The target is killer suppression protein HigA from Microcystis.

Target sequence: MDIVFKEKKFENECNSQRSLKKQYGEKMAKKIRQRLDDLKAVIVLEEMRSLPGRCHELLYNRAGQLSLDLVHPLRLIFEPANIPIPQKADGGIDWKKVTAVVIIGIDDTHD

Starting nanobody, numbered sequentially along the chain: QVQLVESGGGSVQAGGSLRLSCAASGKIYEIKAMGWFRQAPGKEREGVAALNTDDGSTYYADSVKGRFTVSLDNAKNTVYLQMNSLKPEDTALYYCAASQYATVSKSSFKLFGYWGQGTQVTVSA

Predicted starting complex, target first:
């Protein structure tokens, strides 16, 4: 899929494996790279269901965002970037039509 | 919630110059990138140039590199497109656009979500 970043600082960190390792340590840097590479390689968001990282939609105050597992308890947070955002009839994200994502950052969602 | 208003379009002879302006208003804190698109009659709208509003990093379409310059006046929330060495093929409706995303690249153009109404540029031979 097409990948864009919400924030320039995180984009700059992700553009260098050295910067990722310096900022997050080797284990986190490897996980962050793996998740970003998977997101780039798939054609649509639906394909992420068959990959590691338990890709799923977040709820409540984070509705509309998705997460991928990093080193527990941290997660990679992202959103669909298609305009308009593809939705199912029930109002959920239509993963089969999502072709672009925006990377928000790293967080502990507890969800 | 974000409004973009273009100005500076017009007619010019080939080899001439024009400067387009775009003033942003409303929820401007949501804007991370600003840029310019164009649509010639019977063609798809294409990205021309864009910049990141934080670090000033830029992207230019190959057809305009070295001739067009995008710039930002942060104090006025205004992006400019300086168009030099204009050609008849530059004739189009030019749109100001903005993105809530920081990435500025060829692929980011399809993810611009805020649009102006456009200003006509006509380049005569």
């Amino acid at each position: 899929m097409d990948i864009v970043f919400k924030e320039k600082k995180f984009e700059n960190e992700c553009n260098s494996q050295r910067s990722l390792k310096k900022q997050y340590g080797e284990k986190m840097a490897k996980k962050i790279r793996q998740r970003l590479d998977d997101l780039k390689a798939v054609i649509v968001l639906e394909e992420m269901r068959s990959l590691p990282g338990r890709c799923h939609e977040l709820l409540y105050n984070r509705a509309g965002q998705l997460s991928l597992d990093l080193v527990h308890p941290l997660r990679l947070i992202f959103e669909p970037a298609n305009i308009p955002i593809p939705q199912k009839a029930d109002g959920g994200i239509d993963w089969k039509k999502v072709t672009a994502v925006v990377i928000i950052g790293i967080d502990d969602t507890h969800d | 919630q974000v409004q973009l208003v273009e100005s500076g379009g017009g007619s010019v002879q080939a080899g001439g110059s024009l400067r387009l302006s775009c003033a942003a208003s409303g929820k401007i804190y949501e804007i991370k990138a600003m840029g310019w698109f164009r649509q010639a009659p019977g063609k798809e709208r294409e990205g021309v140039a864009a910049l990141n509003t934080d670090d000033g990093s830029t992207y230019y379409a190959d057809s305009v590199k070295g001739r067009f310059t995008v710039s930002l006046d942060n104090a006025k929330n205004t992006v400019y497109l300086q168009m030099n060495s204009l050609k008849p093929e530059d004739t189009a409706l030019y749109y100001c656009a903005a993105s809530q995303y920081a990435t500025v690249s060829k692929s980011s153009f399809k993810l611009f979500g805020y649009w102006g109404q456009g200003t006509q540029v006509t380049v005569s031979a």

Every structure and outcome here is a computed prediction, and none has been confirmed by experiment.

The first variant combines Q100R, Y101Q and S108I in the binder's CDR3. Gln100 hydrogen-bonds to target Lys6, Tyr101 rests against target Val4, Ala81 and Val102, and Ser108 grazes Val4. The predicted effect on binding is strongly unfavorable. No reliable complex emerges. Losing the aromatic ring or placing a positive charge beside Lys6 could be responsible, but the effects cannot be separated.

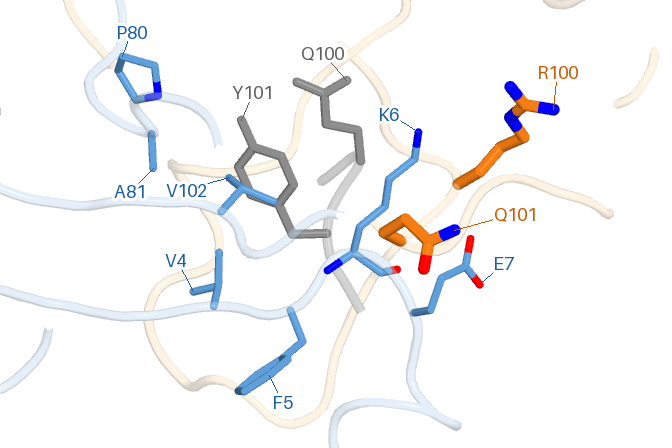
Y101Q and Q100R near target Val4, Lys6, Ala81 and Val102, with old side chains in gray, new ones in orange and target residues in blue. These views use one predicted model apiece and draw its polar contacts as dashes; the text goes by what most predictions agree on, which may be fewer bonds.

T103S alters a CDR3 threonine that lies against target Val4 and Glu11 and hydrogen-bonds to Glu11 and the Phe5 backbone. Predicted binding goes down sharply, and the binder's placement becomes uncertain. Serine keeps the hydroxyl, so threonine's methyl group probably matters, either for packing or for orienting that hydroxyl.

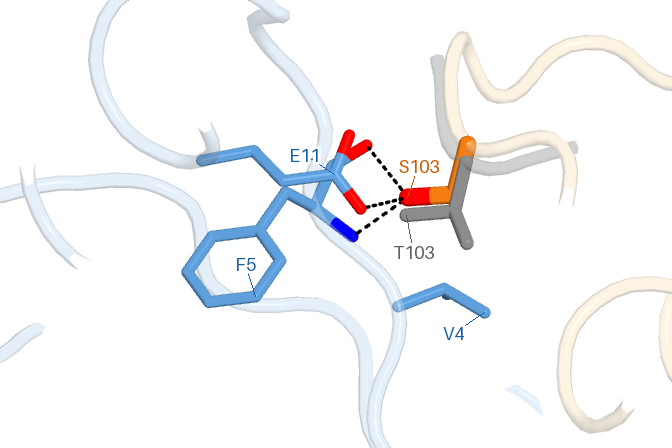
T103S beside target Val4, Phe5 and Glu11.

The next variant joins N52I in CDR2 with S108V and L111Y in CDR3. Asn52 and Ser108 only brush target Lys8 and Val4, respectively, while Leu111 nestles against target Val4, Ala81 and Ala100. Next to the parent sequence, this variant is predicted to bind worse. It yields no dependable structure. Tyrosine may be too large and polar for leucine's site, though either accompanying mutation could contribute.

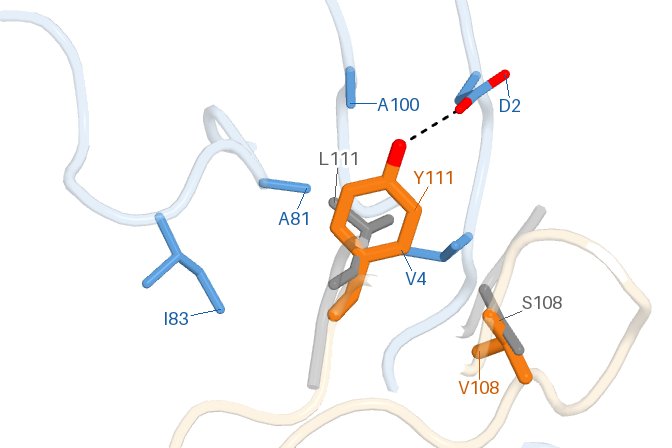
L111Y and S108V near target Val4, Ala81 and Ala100.

S57N replaces a CDR2 serine that lightly touches target Lys8. The variant's predicted affinity sinks far below that of the parent sequence. No clear binding mode is found, and the faint original contact does not explain so large a loss.

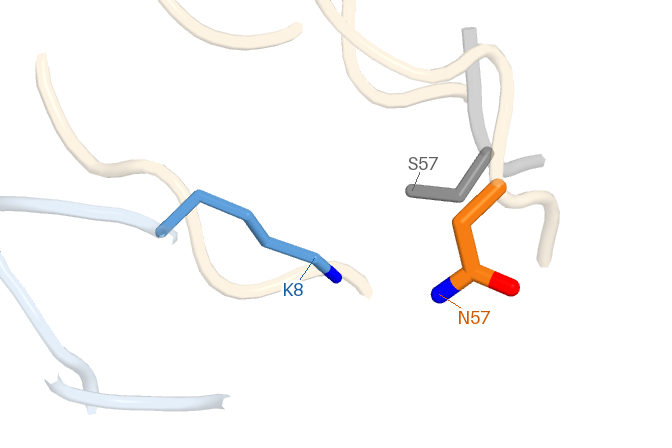
S57N beside target Lys8.

K110T changes a CDR3 lysine that leans on target Asp2 and forms a salt bridge with it. The mutation produces much weaker modelled binding. The new contacts are uncertain, but a short, neutral threonine cannot replace the charge pair, which is the likely cost.

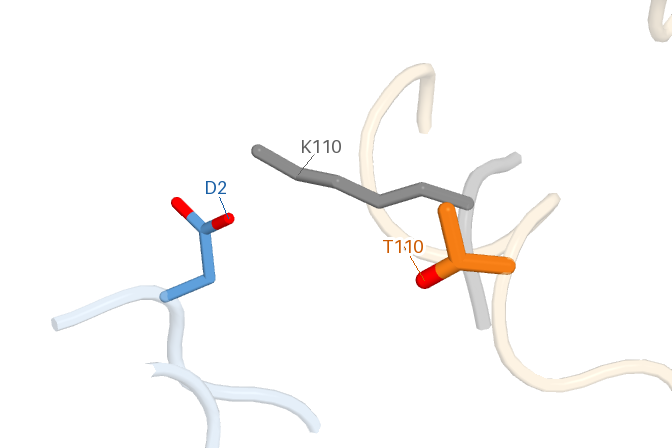
K110T beside target Asp2.

F112K substitutes a CDR3 phenylalanine in marginal contact with target Ile83. Its computed effect on binding is highly unfavorable. The variant cannot be placed reliably, and the old contact explains little; perhaps the ring supports the binder's own loop. The starting nanobody remains the parent sequence.

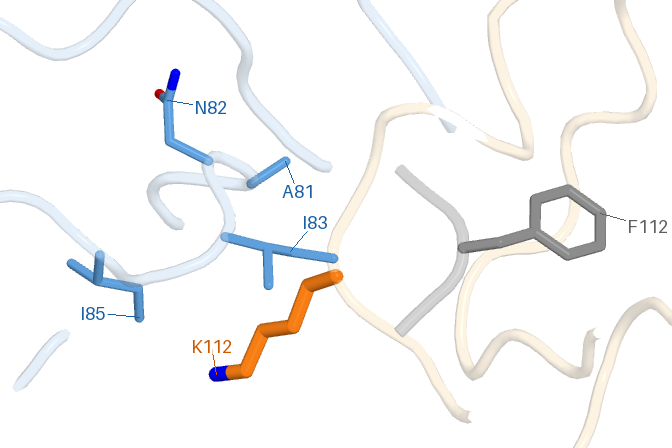
F112K laid onto the earlier design's pose, near target Ala81, Asn82, Ile83 and Ile85.

Y101F removes the hydroxyl from the CDR3 ring that sits against target Val4, Ala81 and Val102. Predicted binding goes up, and this variant becomes the parent sequence. Phe101 meets the same residues. All are nonpolar, so the patch probably suits a ring that has no hydroxyl needing water or a hydrogen-bond partner.

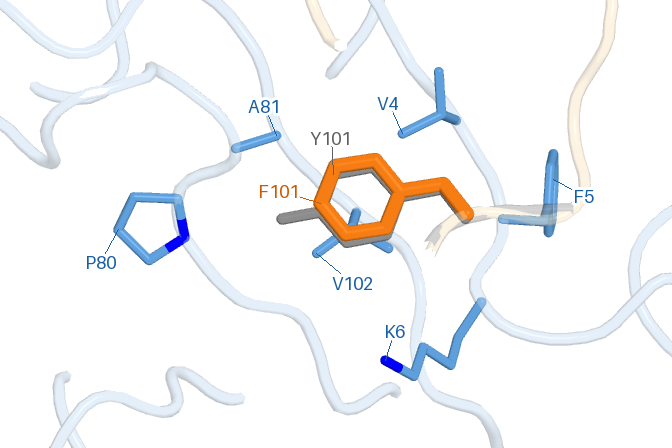
Y101F against target Val4, Ala81 and Val102.

N52T and S57T in CDR2 come together with S108R in CDR3. In the current parent sequence, Asn52 presses against target Lys8, Ser57 hydrogen-bonds to that lysine, and Ser108 skims target Val4. The variant is expected to bind far worse than its parent. With no trustworthy complex to inspect, disturbed contacts at Lys8 and a bulky charge near Val4 both remain possible causes.

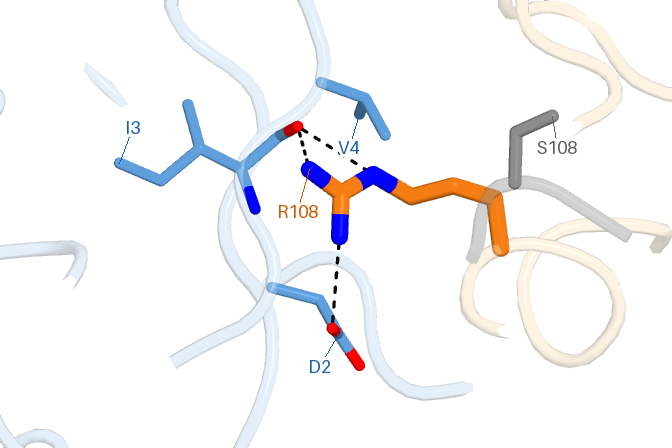
S108R near target Asp2, Ile3 and Val4.

Q100E changes the CDR3 glutamine that hydrogen-bonds to target Lys6. The variant's modelled affinity rises above that of the parent sequence. Glu100 forms a salt bridge with Lys6, along with a backbone hydrogen bond. Glutamate has nearly the shape of glutamine, so it likely adds charge attraction without demanding more room. Q100E is carried forward with Y101F.

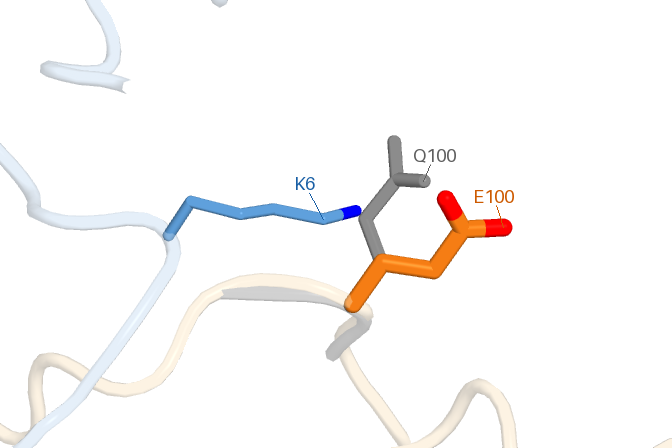
Q100E beside target Lys6.

Another variant spans all the binding loops, with E30S in CDR1, N52P in CDR2 and G113P in CDR3. Glu30 has no persistent target contact, Asn52 lies against target Lys8, and Gly113 just reaches target Ile83. Together the mutations produce tighter predicted binding, and all three enter the parent sequence.

Ser30 still lacks a steady partner, Pro52 keeps the Lys8 contact, and Pro113 settles against Ile83. Binder Ala102 gains a backbone-to-backbone hydrogen bond with target Lys6, while binder Asp54 comes close to the like-charged target Glu7. Binder Ser57 loses its hydrogen bond to Lys8, and binder Phe101 and Ser107 lose their packing against target Ala81 and Asp2, respectively. Proline restricts the backbone and may hold these loops in a suitable shape, but no single mutation can be credited.

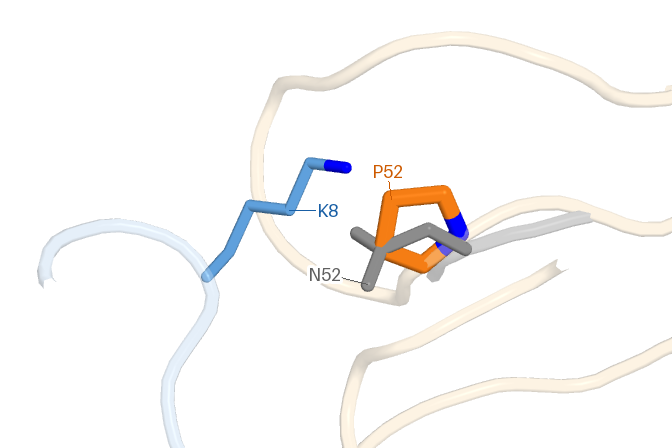
N52P beside target Lys8.

P52L exchanges the CDR2 proline resting on target Lys8 for leucine. The effect is predicted to be very unfavorable for binding. The bound arrangement is unresolved; leucine may crowd the site or let the loop adopt a less suitable shape.

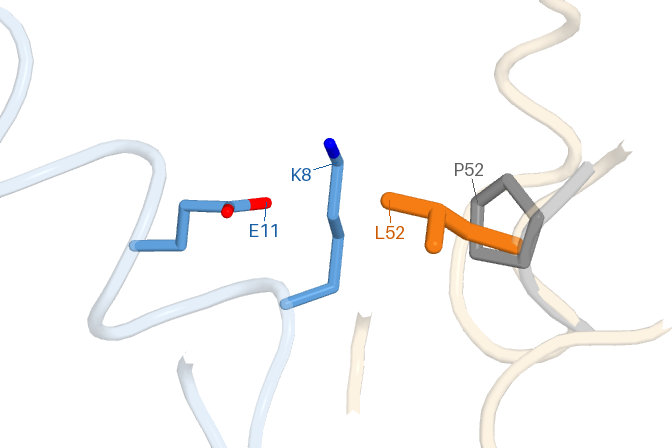
P52L laid onto the earlier design's pose, near target Lys8 and Glu11.

S57P in CDR2 is combined with S107K and L111F in CDR3. Ser57 and Ser107 make glancing contact with target Lys8 and Asp2, respectively, and Leu111 covers target Val4, Ala81 and Ala100. Computed binding falls steeply.

Pro57 still only grazes Lys8, and Lys107 gains a salt bridge with Asp2. Phe111 keeps Ala81 and Ala100 but trades Val4 for Asp2. Elsewhere, binder Pro52 loses its packing against Lys8, and binder Asp54 is no longer close to target Glu7. A poorer nonpolar fit may outweigh the improved charge contacts, although the cause is not isolated. A new salt bridge does not guarantee a better design.

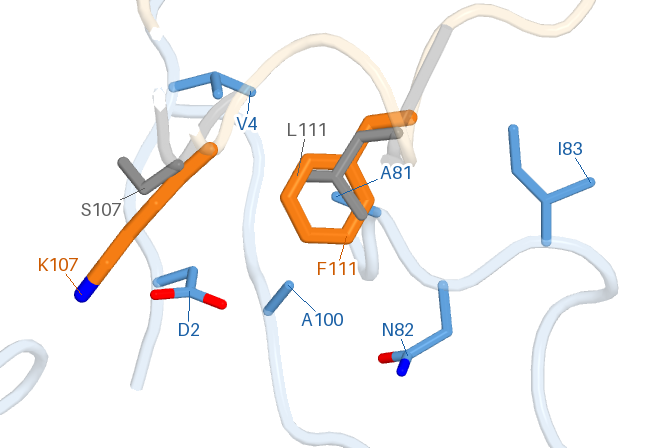
L111F and S107K near target Asp2, Val4, Ala81 and Ala100.

T103I replaces the CDR3 threonine that contacts target Val4 and hydrogen-bonds to target Glu11 and the Phe5 backbone. Compared with the parent sequence, the variant is predicted to bind much worse. No convincing complex forms in the prediction. Isoleucine keeps the branch but lacks the hydroxyl, the reverse of serine, which suggests that this site needs both features.

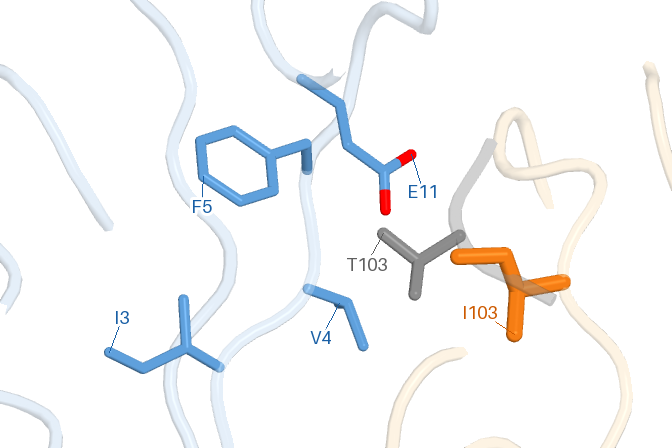
T103I beside target Val4, Phe5 and Glu11.

F112L puts leucine in place of the CDR3 ring that brushes target Ile83. Expected affinity drops well below that of the parent sequence. Leu112 touches Ile83 just as lightly, so target contacts do not explain the loss. Since lysine also fares badly here, the ring itself may help organize the binder.

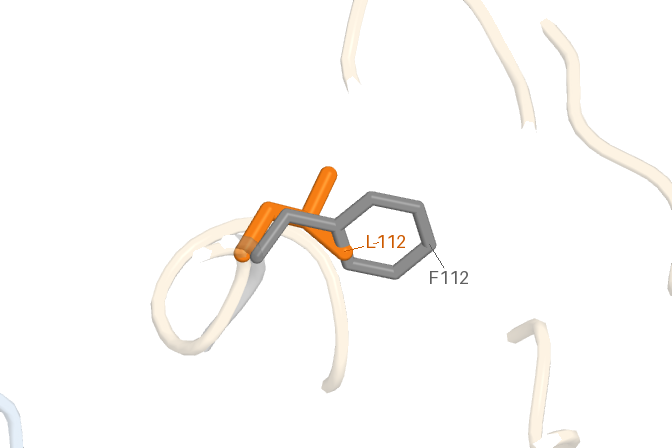
F112L, with no target residue close enough to be drawn.

F101W enlarges the CDR3 ring that now lies against target Val4 and Val102. The result is much weaker predicted binding. Trp101 retains both contacts, but binder Leu111 loses its packing against Val4, as does binder Pro52 against target Lys8. The larger ring probably shifts how the rest of the binder sits.

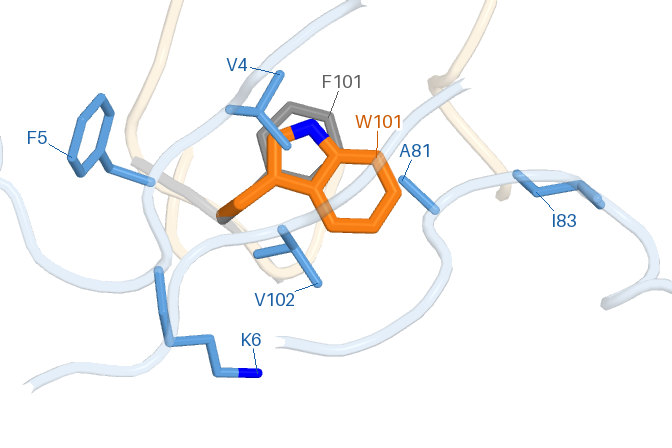
F101W near target Val4, Ala81 and Val102.

L111T shortens the CDR3 side chain that covers target Val4, Ala81 and Ala100. The modelled effect on binding is strongly unfavorable. Thr111 reaches Val4 and Ala81 but not Ala100. Binder Phe101 gains packing against target Lys6, and binder Ser107 and Lys110 against target Asp2, while binder Asp54 no longer sits near target Glu7. However, binder Pro52 loses its packing against target Lys8, and binder Glu100 its backbone hydrogen bond to Lys6. Smaller and more polar, threonine likely underfills the site and lets the interface slip.

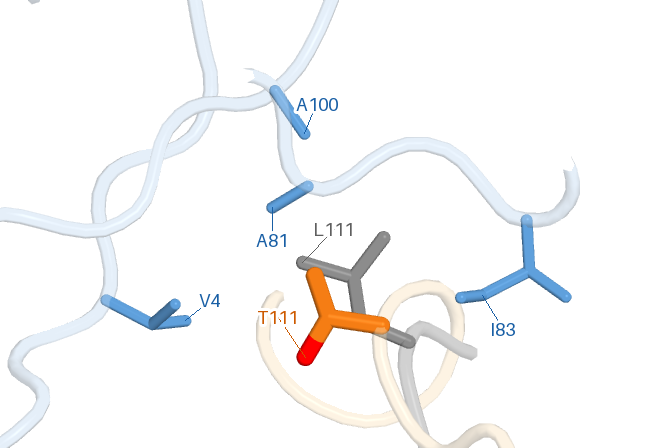
L111T near target Val4, Ala81 and Ala100.

The best design overall carries E30S, N52P, Q100E, Y101F and G113P. It is predicted to bind far better than the starting nanobody, and its interface is modelled with confidence.

Final sequence: QVQLVESGGGSVQAGGSLRLSCAASGKIYSIKAMGWFRQAPGKEREGVAALPTDDGSTYYADSVKGRFTVSLDNAKNTVYLQMNSLKPEDTALYYCAASEFATVSKSSFKLFPYWGQGTQVTVSA

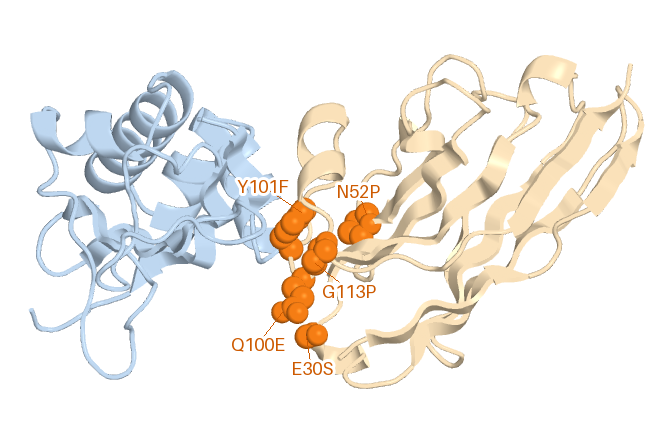
The whole final complex, with the target in pale blue, the binder in pale orange and side chains that differ from the start as orange spheres.

The predictions favor a binder whose CDR3 covers the target's nonpolar patch with closely fitting side chains. Phenylalanine at 101 suits target Val4 and Val102, and leucine at 111 suits target Val4, Ala81 and Ala100. Beside them, binder Ala102 pairs its backbone with that of target Phe5 and Lys6, while threonine at 103 supplies both packing and hydrogen bonds.

Around this core, the predictions favor complementary charges: binder Glu100 with target Lys6, binder Lys110 with target Asp2, and binder Lys32, which no variant changes, with target Glu7. Binder prolines at 52 and 113 meet target Lys8 and Ile83, though their benefit is seen only jointly with E30S.

The changes to avoid are a hydroxyl or a larger ring at 101, a small polar residue at 111, loss of either the methyl or the hydroxyl at 103, loss of the charge at 110, and leucine at 52. Binder Ser57 and Phe112 are also best retained: even a residue that scarcely meets the target can matter greatly to predicted binding.